Nanobody variants against a bacterial acyl carrier protein

The surface that this nanobody covered on bacterial acyl carrier protein centered on an acidic helix with exposed nonpolar side chains, and extended to a neighboring helical segment and the adjoining loops. All structures and binding outcomes here were predicted from modeled complexes, and none was measured.

Target sequence: MMSLTKAQIEEKVKNVVCNQLQVDASEVKADSLFVDDLGADSLDLTELAVAFEDEFDIEIPEADFGQLSTVAGVVDYIQGRLS

Starting nanobody sequence: EVQLVESGGGLVQPGGSLTLSCAASGSTFKPNAMAWYRQAPGKKRELVAGISSNGRTRYMDSVKGRFTISRDNAKNSVYLQMNSLRAEDTAVYYCAALHIGPSKEFSLYWGQGTLVTVSS

A model of the two together, with the target as the first chain:
């Protein structure tokens, strides 16, 4: 199994975010907040969570969701889970 | 600790109806959204319907007009009324609840699932 680089993880995370929130890639920055900056509502967040789990084939424990408010937070979390 | 318990699943004929219920244990559960997801064998989970705390609803296209989501905050419950059921609606249905914390972190809770089988 080849490991993903941080850059590859970031690309996948941004693609998920763009698809789920219907935002352009130019609007998505590492420190973008899903709610405040990208306009996600609470139902969007449920779909983001499921989409990230499906993209990376992981299950995210309830305790870990606190790390997932920004793109950078998701990337760092996924990198830690896949190492 | 929040626990979600689904009920109401079963075997039903095409064209039939079912009502799914999801009750939260815990006295102060105030989620920002509740939703029903489903997963058929060999498929990924998909959002069926969701309802936010302000009453906004969202439905997947294939269930619009047939399914209705509602919530009763006094009973910490969410319901899915399923009418005009079809074979493709066969799946395990999961209740989900989302809470957004003060730092914009979120918590996502899942129930154990209830099986709905639509078959002649």
């Amino acid at each position: 199994m080849m490991s993903l680089t941080k850059a590859q993880i970031e690309e996948k995370v941004k693609n998920v975010v763009c698809n789920q929130l219907q935002v352009d890639a130019s609007e998505v920055k590492a420190d973008s907040l899903f709610v405040d900056d990208l306009g996600a509502d609470s139902l969007d967040l449920t779909e983001l969570a499921v989409a990230f789990e499906d993209e990376f084939d992981i299950e995210i424990p309830e305790a870990d969701f606190g790390q997932l408010s920004t793109v950078a937070g998701v990337v760092d979390y996924i990198q830690g889970r896949l190492s | 600790e929040v626990q979600l318990v689904e009920s109401g699943g079963g075997l039903v004929q095409p064209g039939g109806s079912l009502t799914l219920s999801c009750a939260a244990s815990g006295s102060t559960f105030k989620p920002n959204a509740m939703a029903w997801y489903r997963q058929a064998p060999g498929k990924k989970r998909e959002l069926v319907a969701g309802i936010s705390s302000n009453g906004r609803t969202r439905y997947m296209d294939s269930v619009k007009g047939r399914f209705t989501i509602s919530r009763d905050n006094a009973k910490n419950s969410v319901y899915l009324q399923m009418n005009s059921l079809r074979a493709e609606d066969t799946a395990v249905y999961y209740c989900a609840a989302l809470h957004i914390g003060p730092s914009k972190e979120f918590s996502l809770y899942w129930g154990q699932g209830t099986l709905v089988t639509v078959s002649s």

Numbering is sequential along each chain and follows no antibody scheme. In the starting design, binder CDR3 residues L98, I100, F106 and L108 covered a patch formed by target S42, L45, T46, F65 and L68. CDR1 met target S42 and L43, while binder R58 and R45 formed salt bridges toward opposite ends of the acidic helix. Every mutation was in the binder, and each mutant was built from and compared with the best design so far.

1. L98E was worth a look, because it impaired predicted binding to the target. Binder L98 in CDR3 had rested against target S42, L45 and T46, and the mutant could not be placed on the target with confidence. Glutamate probably paid a price for burying its charge, particularly against an already acidic protein.

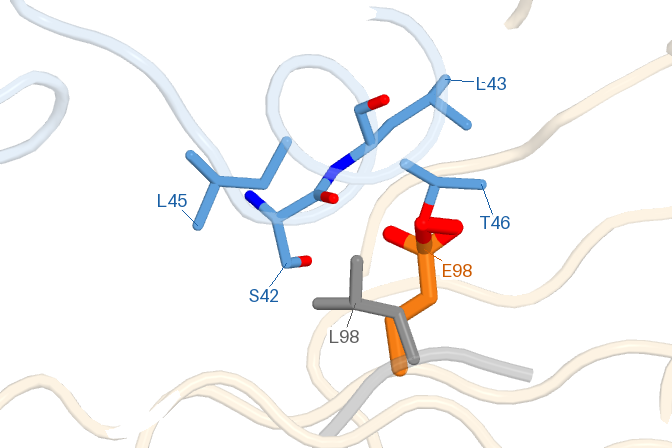
L98E is shown with the old side chain in gray, the new one in orange, and target S42, L43, L45 and T46 in blue. Throughout, dashed lines are the polar contacts of just the one model drawn; the text counts only contacts that most of the models share.

2. A33W+F106L was likely a large setback for predicted binding. Binder A33 in CDR1 had sat against target S42 and L43, and F106 in CDR3 against target L45, F65 and L68. No reliable complex emerged. Tryptophan may have crowded the helix while leucine left a nonpolar patch underfilled, but this mutant alone could not separate the two effects.

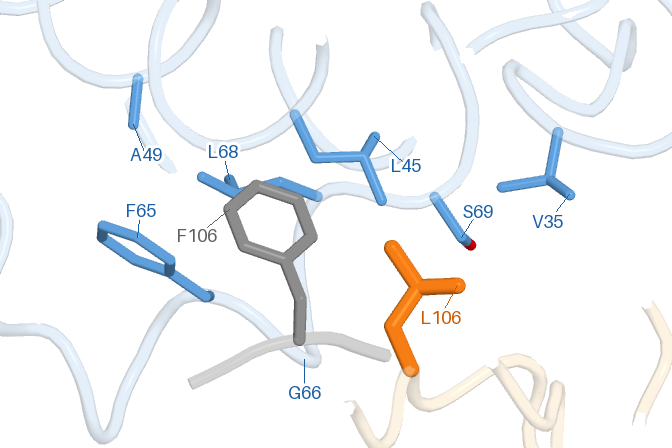
F106L is shown among target residues including L45, A49, F65 and L68.

3. Given G101A, binding was expected to be essentially unaltered. This CDR3 position made no lasting contact with the target as either glycine or alanine, so the loop apparently had room for a methyl group but gained nothing from it. The starting design was kept.

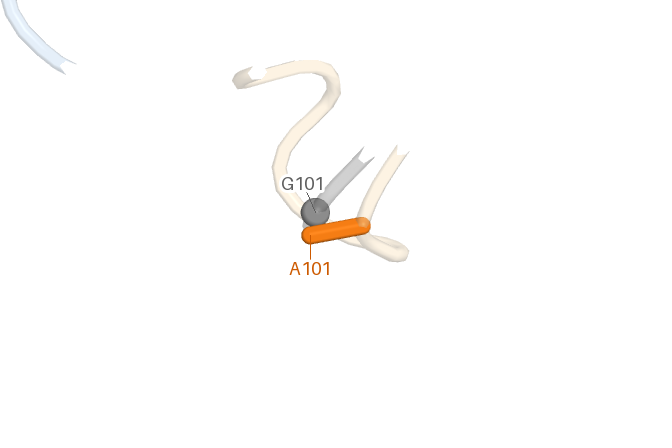
G101A is shown with no target residue near enough to draw.

4. For the F106M+Y109S mutant, the interface was predicted to bind worse. In CDR3, F106 had lain against target L45, F65 and L68, and Y109 against target E62. The mutant's placement was too uncertain to assign new contacts. Losing either aromatic ring could have reduced the packing surface.

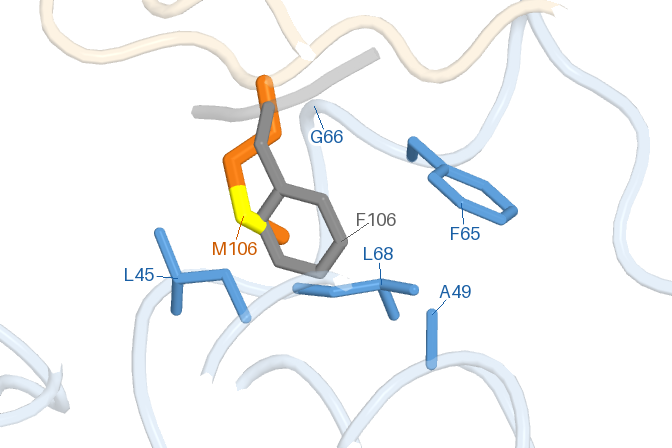
F106M is shown beside target L45, A49, F65, G66 and L68.

5. Under F106L alone, predicted affinity went down. Leucine kept the position hydrophobic, yet no dependable binding geometry replaced the ring's contacts with target L45, F65 and L68. The size and flat shape of phenylalanine therefore seemed to matter. The loss was smaller than with A33W+F106L, suggesting that A33W had done additional harm.

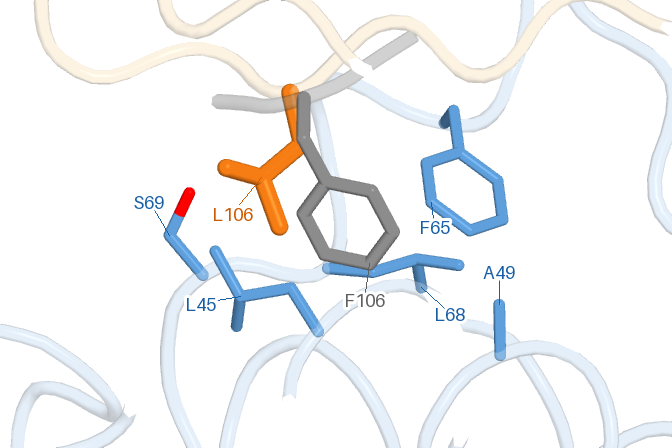
F106L is shown beside target L45, A49, F65, L68 and S69.

6. In the I100W mutant, the modeled association with the target was weaker than in the best design so far. Binder I100 in CDR3 had fitted against target S42 and L45, whereas the tryptophan mutant had no well-defined position. The indole was plausibly too bulky for this spot at the start of the helix.

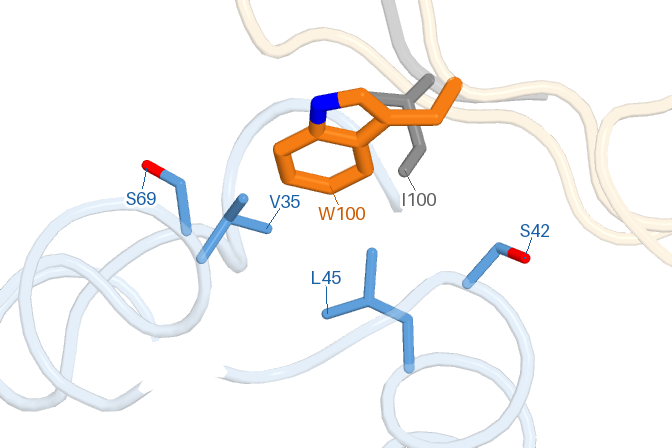
I100W is shown near target V35, S42, L45 and S69.

7. E105K+F106V merited a look, because it weakened computed binding. In CDR3, E105 had touched target G66, next to the patch occupied by binder F106, and the new contacts could not be trusted. Lysine might be expected to suit an acidic target, but its effect was not isolated. The result fitted the earlier losses on removing the ring at 106.

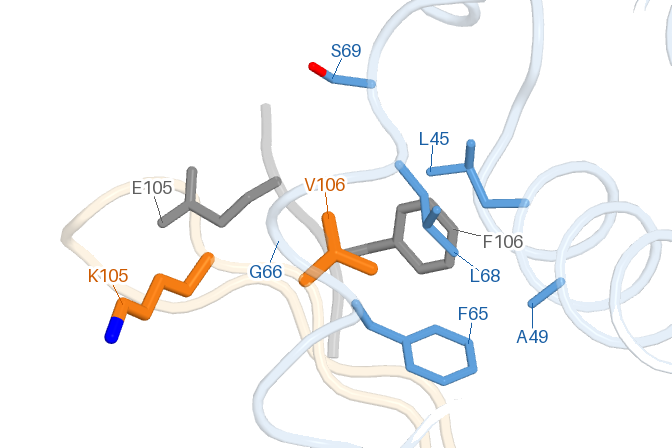
E105K+F106V is shown with target residues including L45, F65, G66 and L68.

8. K30T+K104G was likely an improvement in predicted binding, and both mutations were carried forward. Position 30 in CDR1 had no persistent target contact before or after. In CDR3, K104 gave up a salt bridge with target D36, and glycine only grazed target S69. These contacts did not explain the gain. Glycine may have relaxed the loop, though neither mutation could be credited alone.

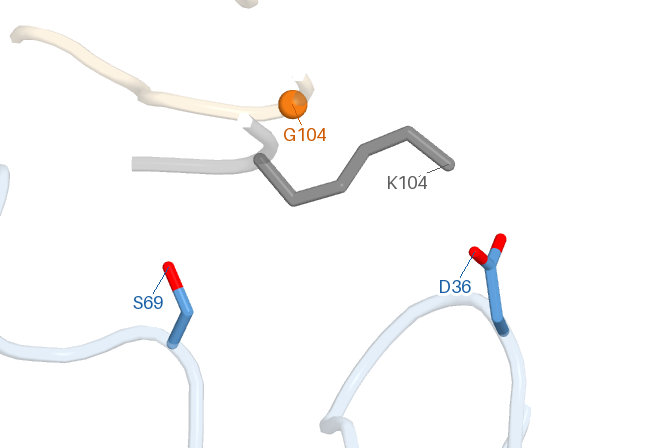
K104G is shown near target D36 and S69.

9. Given L108V, binding was expected to be greatly diminished. Binder L108 in CDR3 had leaned on target F65, and the valine mutant yielded no convincing complex. Valine is shorter and branches closer to the backbone, so it probably could not reproduce leucine's fit despite being similarly nonpolar.

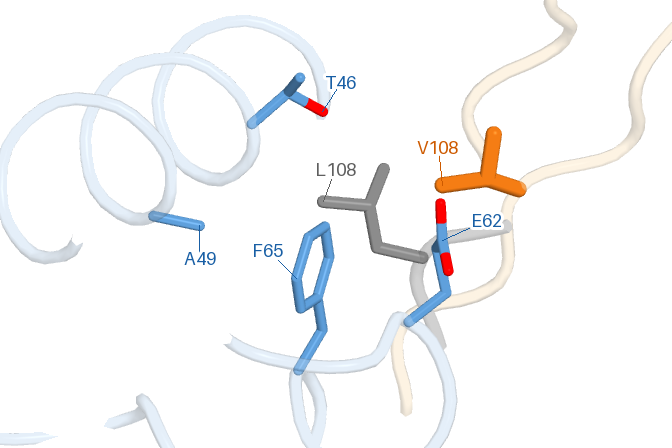
L108V is shown beside target T46, A49, E62 and F65.

10. For the S52F mutant, the interface was predicted to bind better. Serine in CDR2 had only brushed target S42 and L43, whereas phenylalanine settled against target D41 and L43. The added packing apparently outweighed the loss of binder N32's backbone hydrogen bond to target S42 and of binder R58's salt bridge with target E47. This became the best design so far.

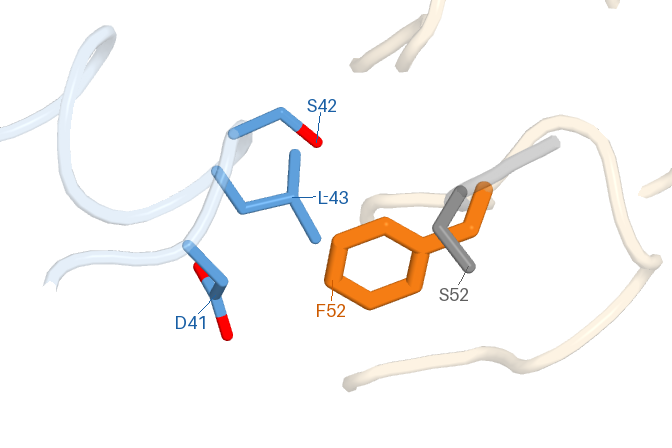
S52F is shown with target D41, S42 and L43.

11. Under M34I+Y109A, predicted affinity fell sharply. Position 34 in CDR1 lost its faint contact with target L43, and position 109 in CDR3 went from lying against target E62 to scarcely reaching it. Lost tyrosine packing was one possible cause. Residue 34 usually points into the nanobody core, so isoleucine might also have disturbed the support for CDR1.

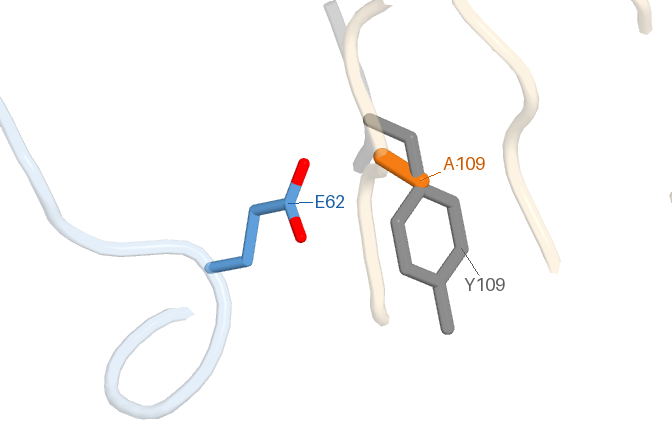
Y109A is shown beside target E62.

12. In the N32A+I51M mutant, computed binding was weaker than in the best design so far. Position 32 in CDR1 stayed in marginal contact with target S42, as did position 51 in CDR2 with target L43. Binder F106 even gained a backbone-to-backbone hydrogen bond with target G66, so the contacts left the decline unexplained.

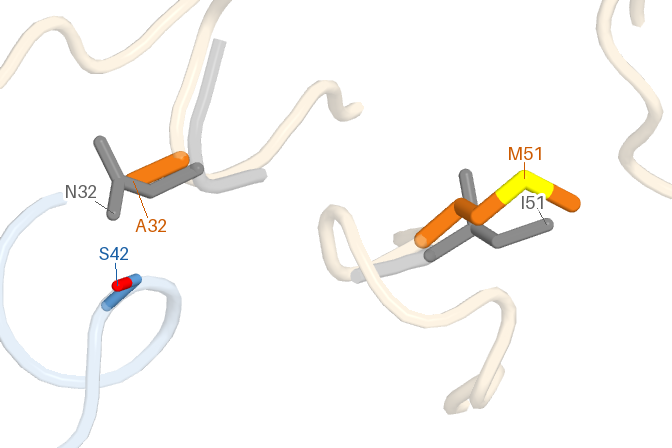
N32A+I51M is shown with target S42.

13. F52W+L98F was worth a look, because it severely impaired predicted binding. Binder F52 had covered target D41 and L43, and binder L98 had met target S42, L45 and T46. With both enlarged, no binding arrangement was credible. Crowding at the central position 98 seemed plausible, although tryptophan at 52 could have contributed.

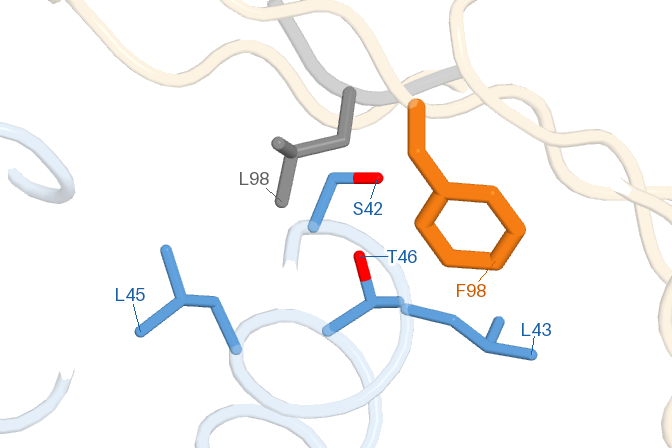
L98F is shown among target S42, L43, L45 and T46.

14. N54D was likely an improvement in modeled binding, and it was carried forward. Neither asparagine nor aspartate at this CDR2 position held a consistent contact with the target. An indirect effect on loop shape was possible, but the contacts gave no reason why another negative charge should help against an acidic protein.

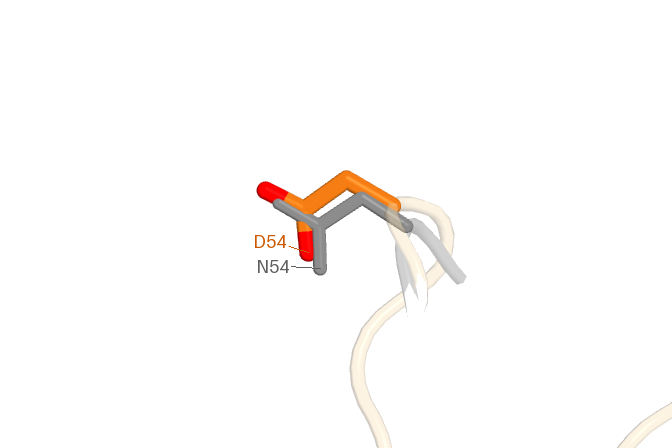
N54D is shown with no target residue within drawing range.

15. Given F52P, expected binding was about the same, and F52 was retained. Proline kept the packing against target L43 but lost that against target D41. Binder N32 regained its backbone hydrogen bond to target S42, and binder D54 bonded to the backbone of that serine while approaching the like charge of target D41. These gains and penalties may have canceled.

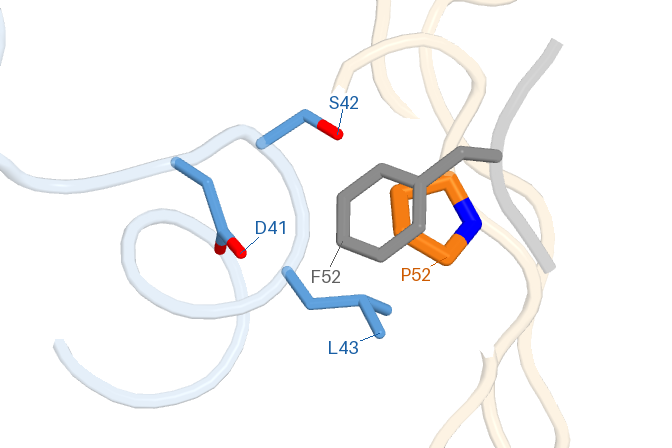
F52P is shown with target D41, S42 and L43.

16. For the N32T mutant, the interface was predicted to bind worse. Threonine in CDR1 pressed against target S42, which asparagine had only skimmed, so closer contact did not mean a better design. Branching near the backbone may have suited the loop poorly. Alanine had also appeared here in a weaker mutant, which hinted at a preference for asparagine itself.

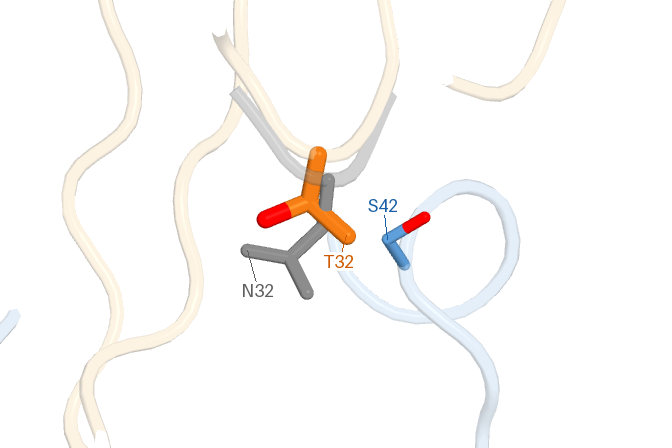
N32T is shown beside target S42.

17. Under F52I, predicted affinity held roughly steady, and F52 again stayed. Isoleucine preserved the packing against target D41 and L43. Binder N32 recovered its backbone hydrogen bond to target S42, and binder Y109 gained a hydrogen bond to target E62. Together with F52P, this suggested that nonpolar contact with target L43 mattered more than aromaticity.

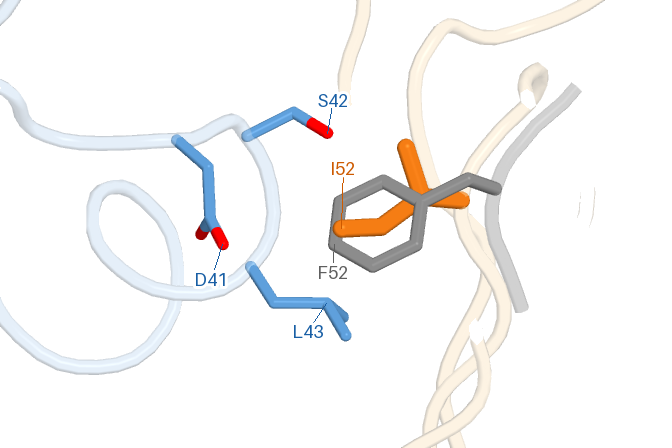
F52I is shown with target D41, S42 and L43.

18. In the N32T+L108F mutant, modeled binding was far weaker than in the best design so far. Binder T32 again moved against target S42, while binder A33 lost its packing there. Phenylalanine at 108 met target T46 and F65, as leucine had. The drop exceeded that of N32T alone, suggesting that the ring fitted poorly despite reaching the same partners.

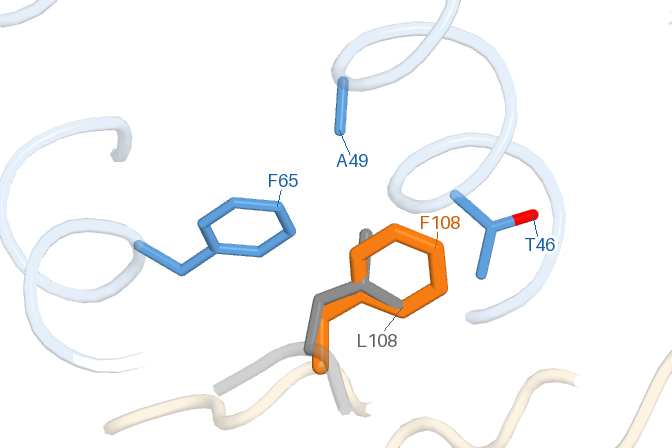
L108F is shown beside target T46, A49 and F65.

19. P31F+F52Y merited a look, because it improved predicted binding, and both mutations were kept. Position 31 in CDR1 made no stable target contact in either form. Tyrosine at 52 retained the packing against target D41 and L43 and added a hydrogen bond to that aspartate, while binder N32 regained its backbone hydrogen bond to target S42. The hydroxyl offered a plausible explanation, but its effect was not separated from that of P31F.

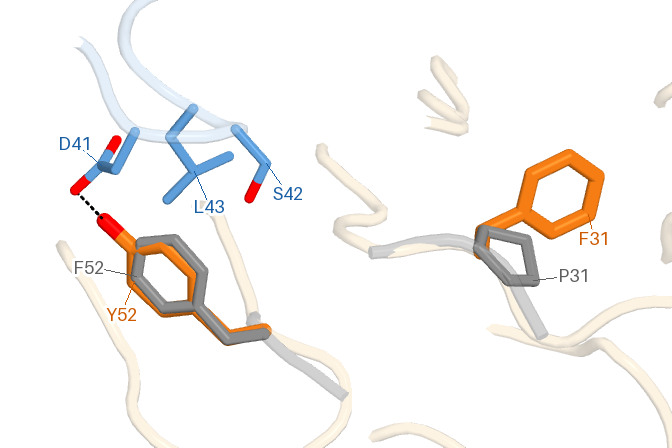
P31F+F52Y is shown with target D41, S42 and L43.

The best design overall was mutant 19, which carried K30T+P31F+S52Y+N54D+K104G relative to the start. It was predicted to bind far better than the starting design, and its interface was modeled with confidence.

Final sequence: EVQLVESGGGLVQPGGSLTLSCAASGSTFTFNAMAWYRQAPGKKRELVAGIYSDGRTRYMDSVKGRFTISRDNAKNSVYLQMNSLRAEDTAVYYCAALHIGPSGEFSLYWGQGTLVTVSS

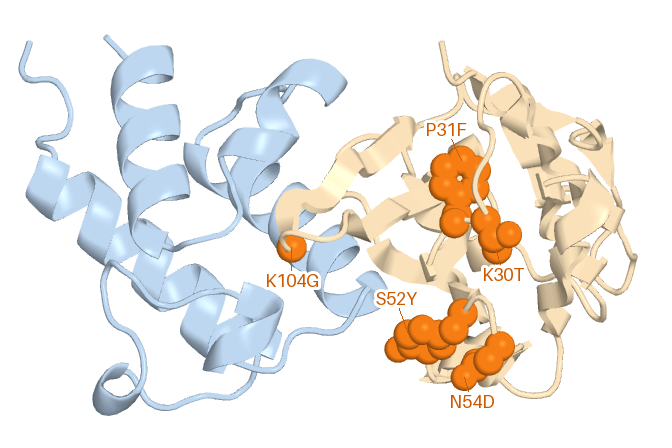
The whole final complex is shown with the target in pale blue, the binder in pale orange, and the side chains that differ from the start as orange spheres.

Against this target, the predictions favored a closely fitted nonpolar center, with binder L98 and I100 against target S42 and L45, binder F106 against target L45, F65 and L68, and binder L108 against target T46 and F65. Beside it, they favored keeping N32, a small residue at 33 and the ring of Y109, although the last two rested on paired mutations. Binder position 52 was more tolerant: phenylalanine, isoleucine and proline all covered target L43, and the best design had a tyrosine that also bonded to target D41.

Around that center, binder R58 paired with target D41, D44 and E47, and binder R45 with target E53 and D54. Framework Y37 hydrogen-bonded to target T46 and joined binder W110 against target V50. These positions were never varied, so the case for their basic and aromatic side chains came from modeled contacts alone. Positive charge was not favored everywhere, since the best design had lost two lysines and gained an aspartate at its periphery.

The predictions argued against an acidic residue at 98, threonine at 32, tryptophan at 100 and probably at 33, and smaller replacements for F106. Extra bulk at 98 was also suspect. At 108, neither valine nor phenylalanine appeared to stand in for leucine, so the predictions favored matching the shape of this surface as well as its hydrophobicity.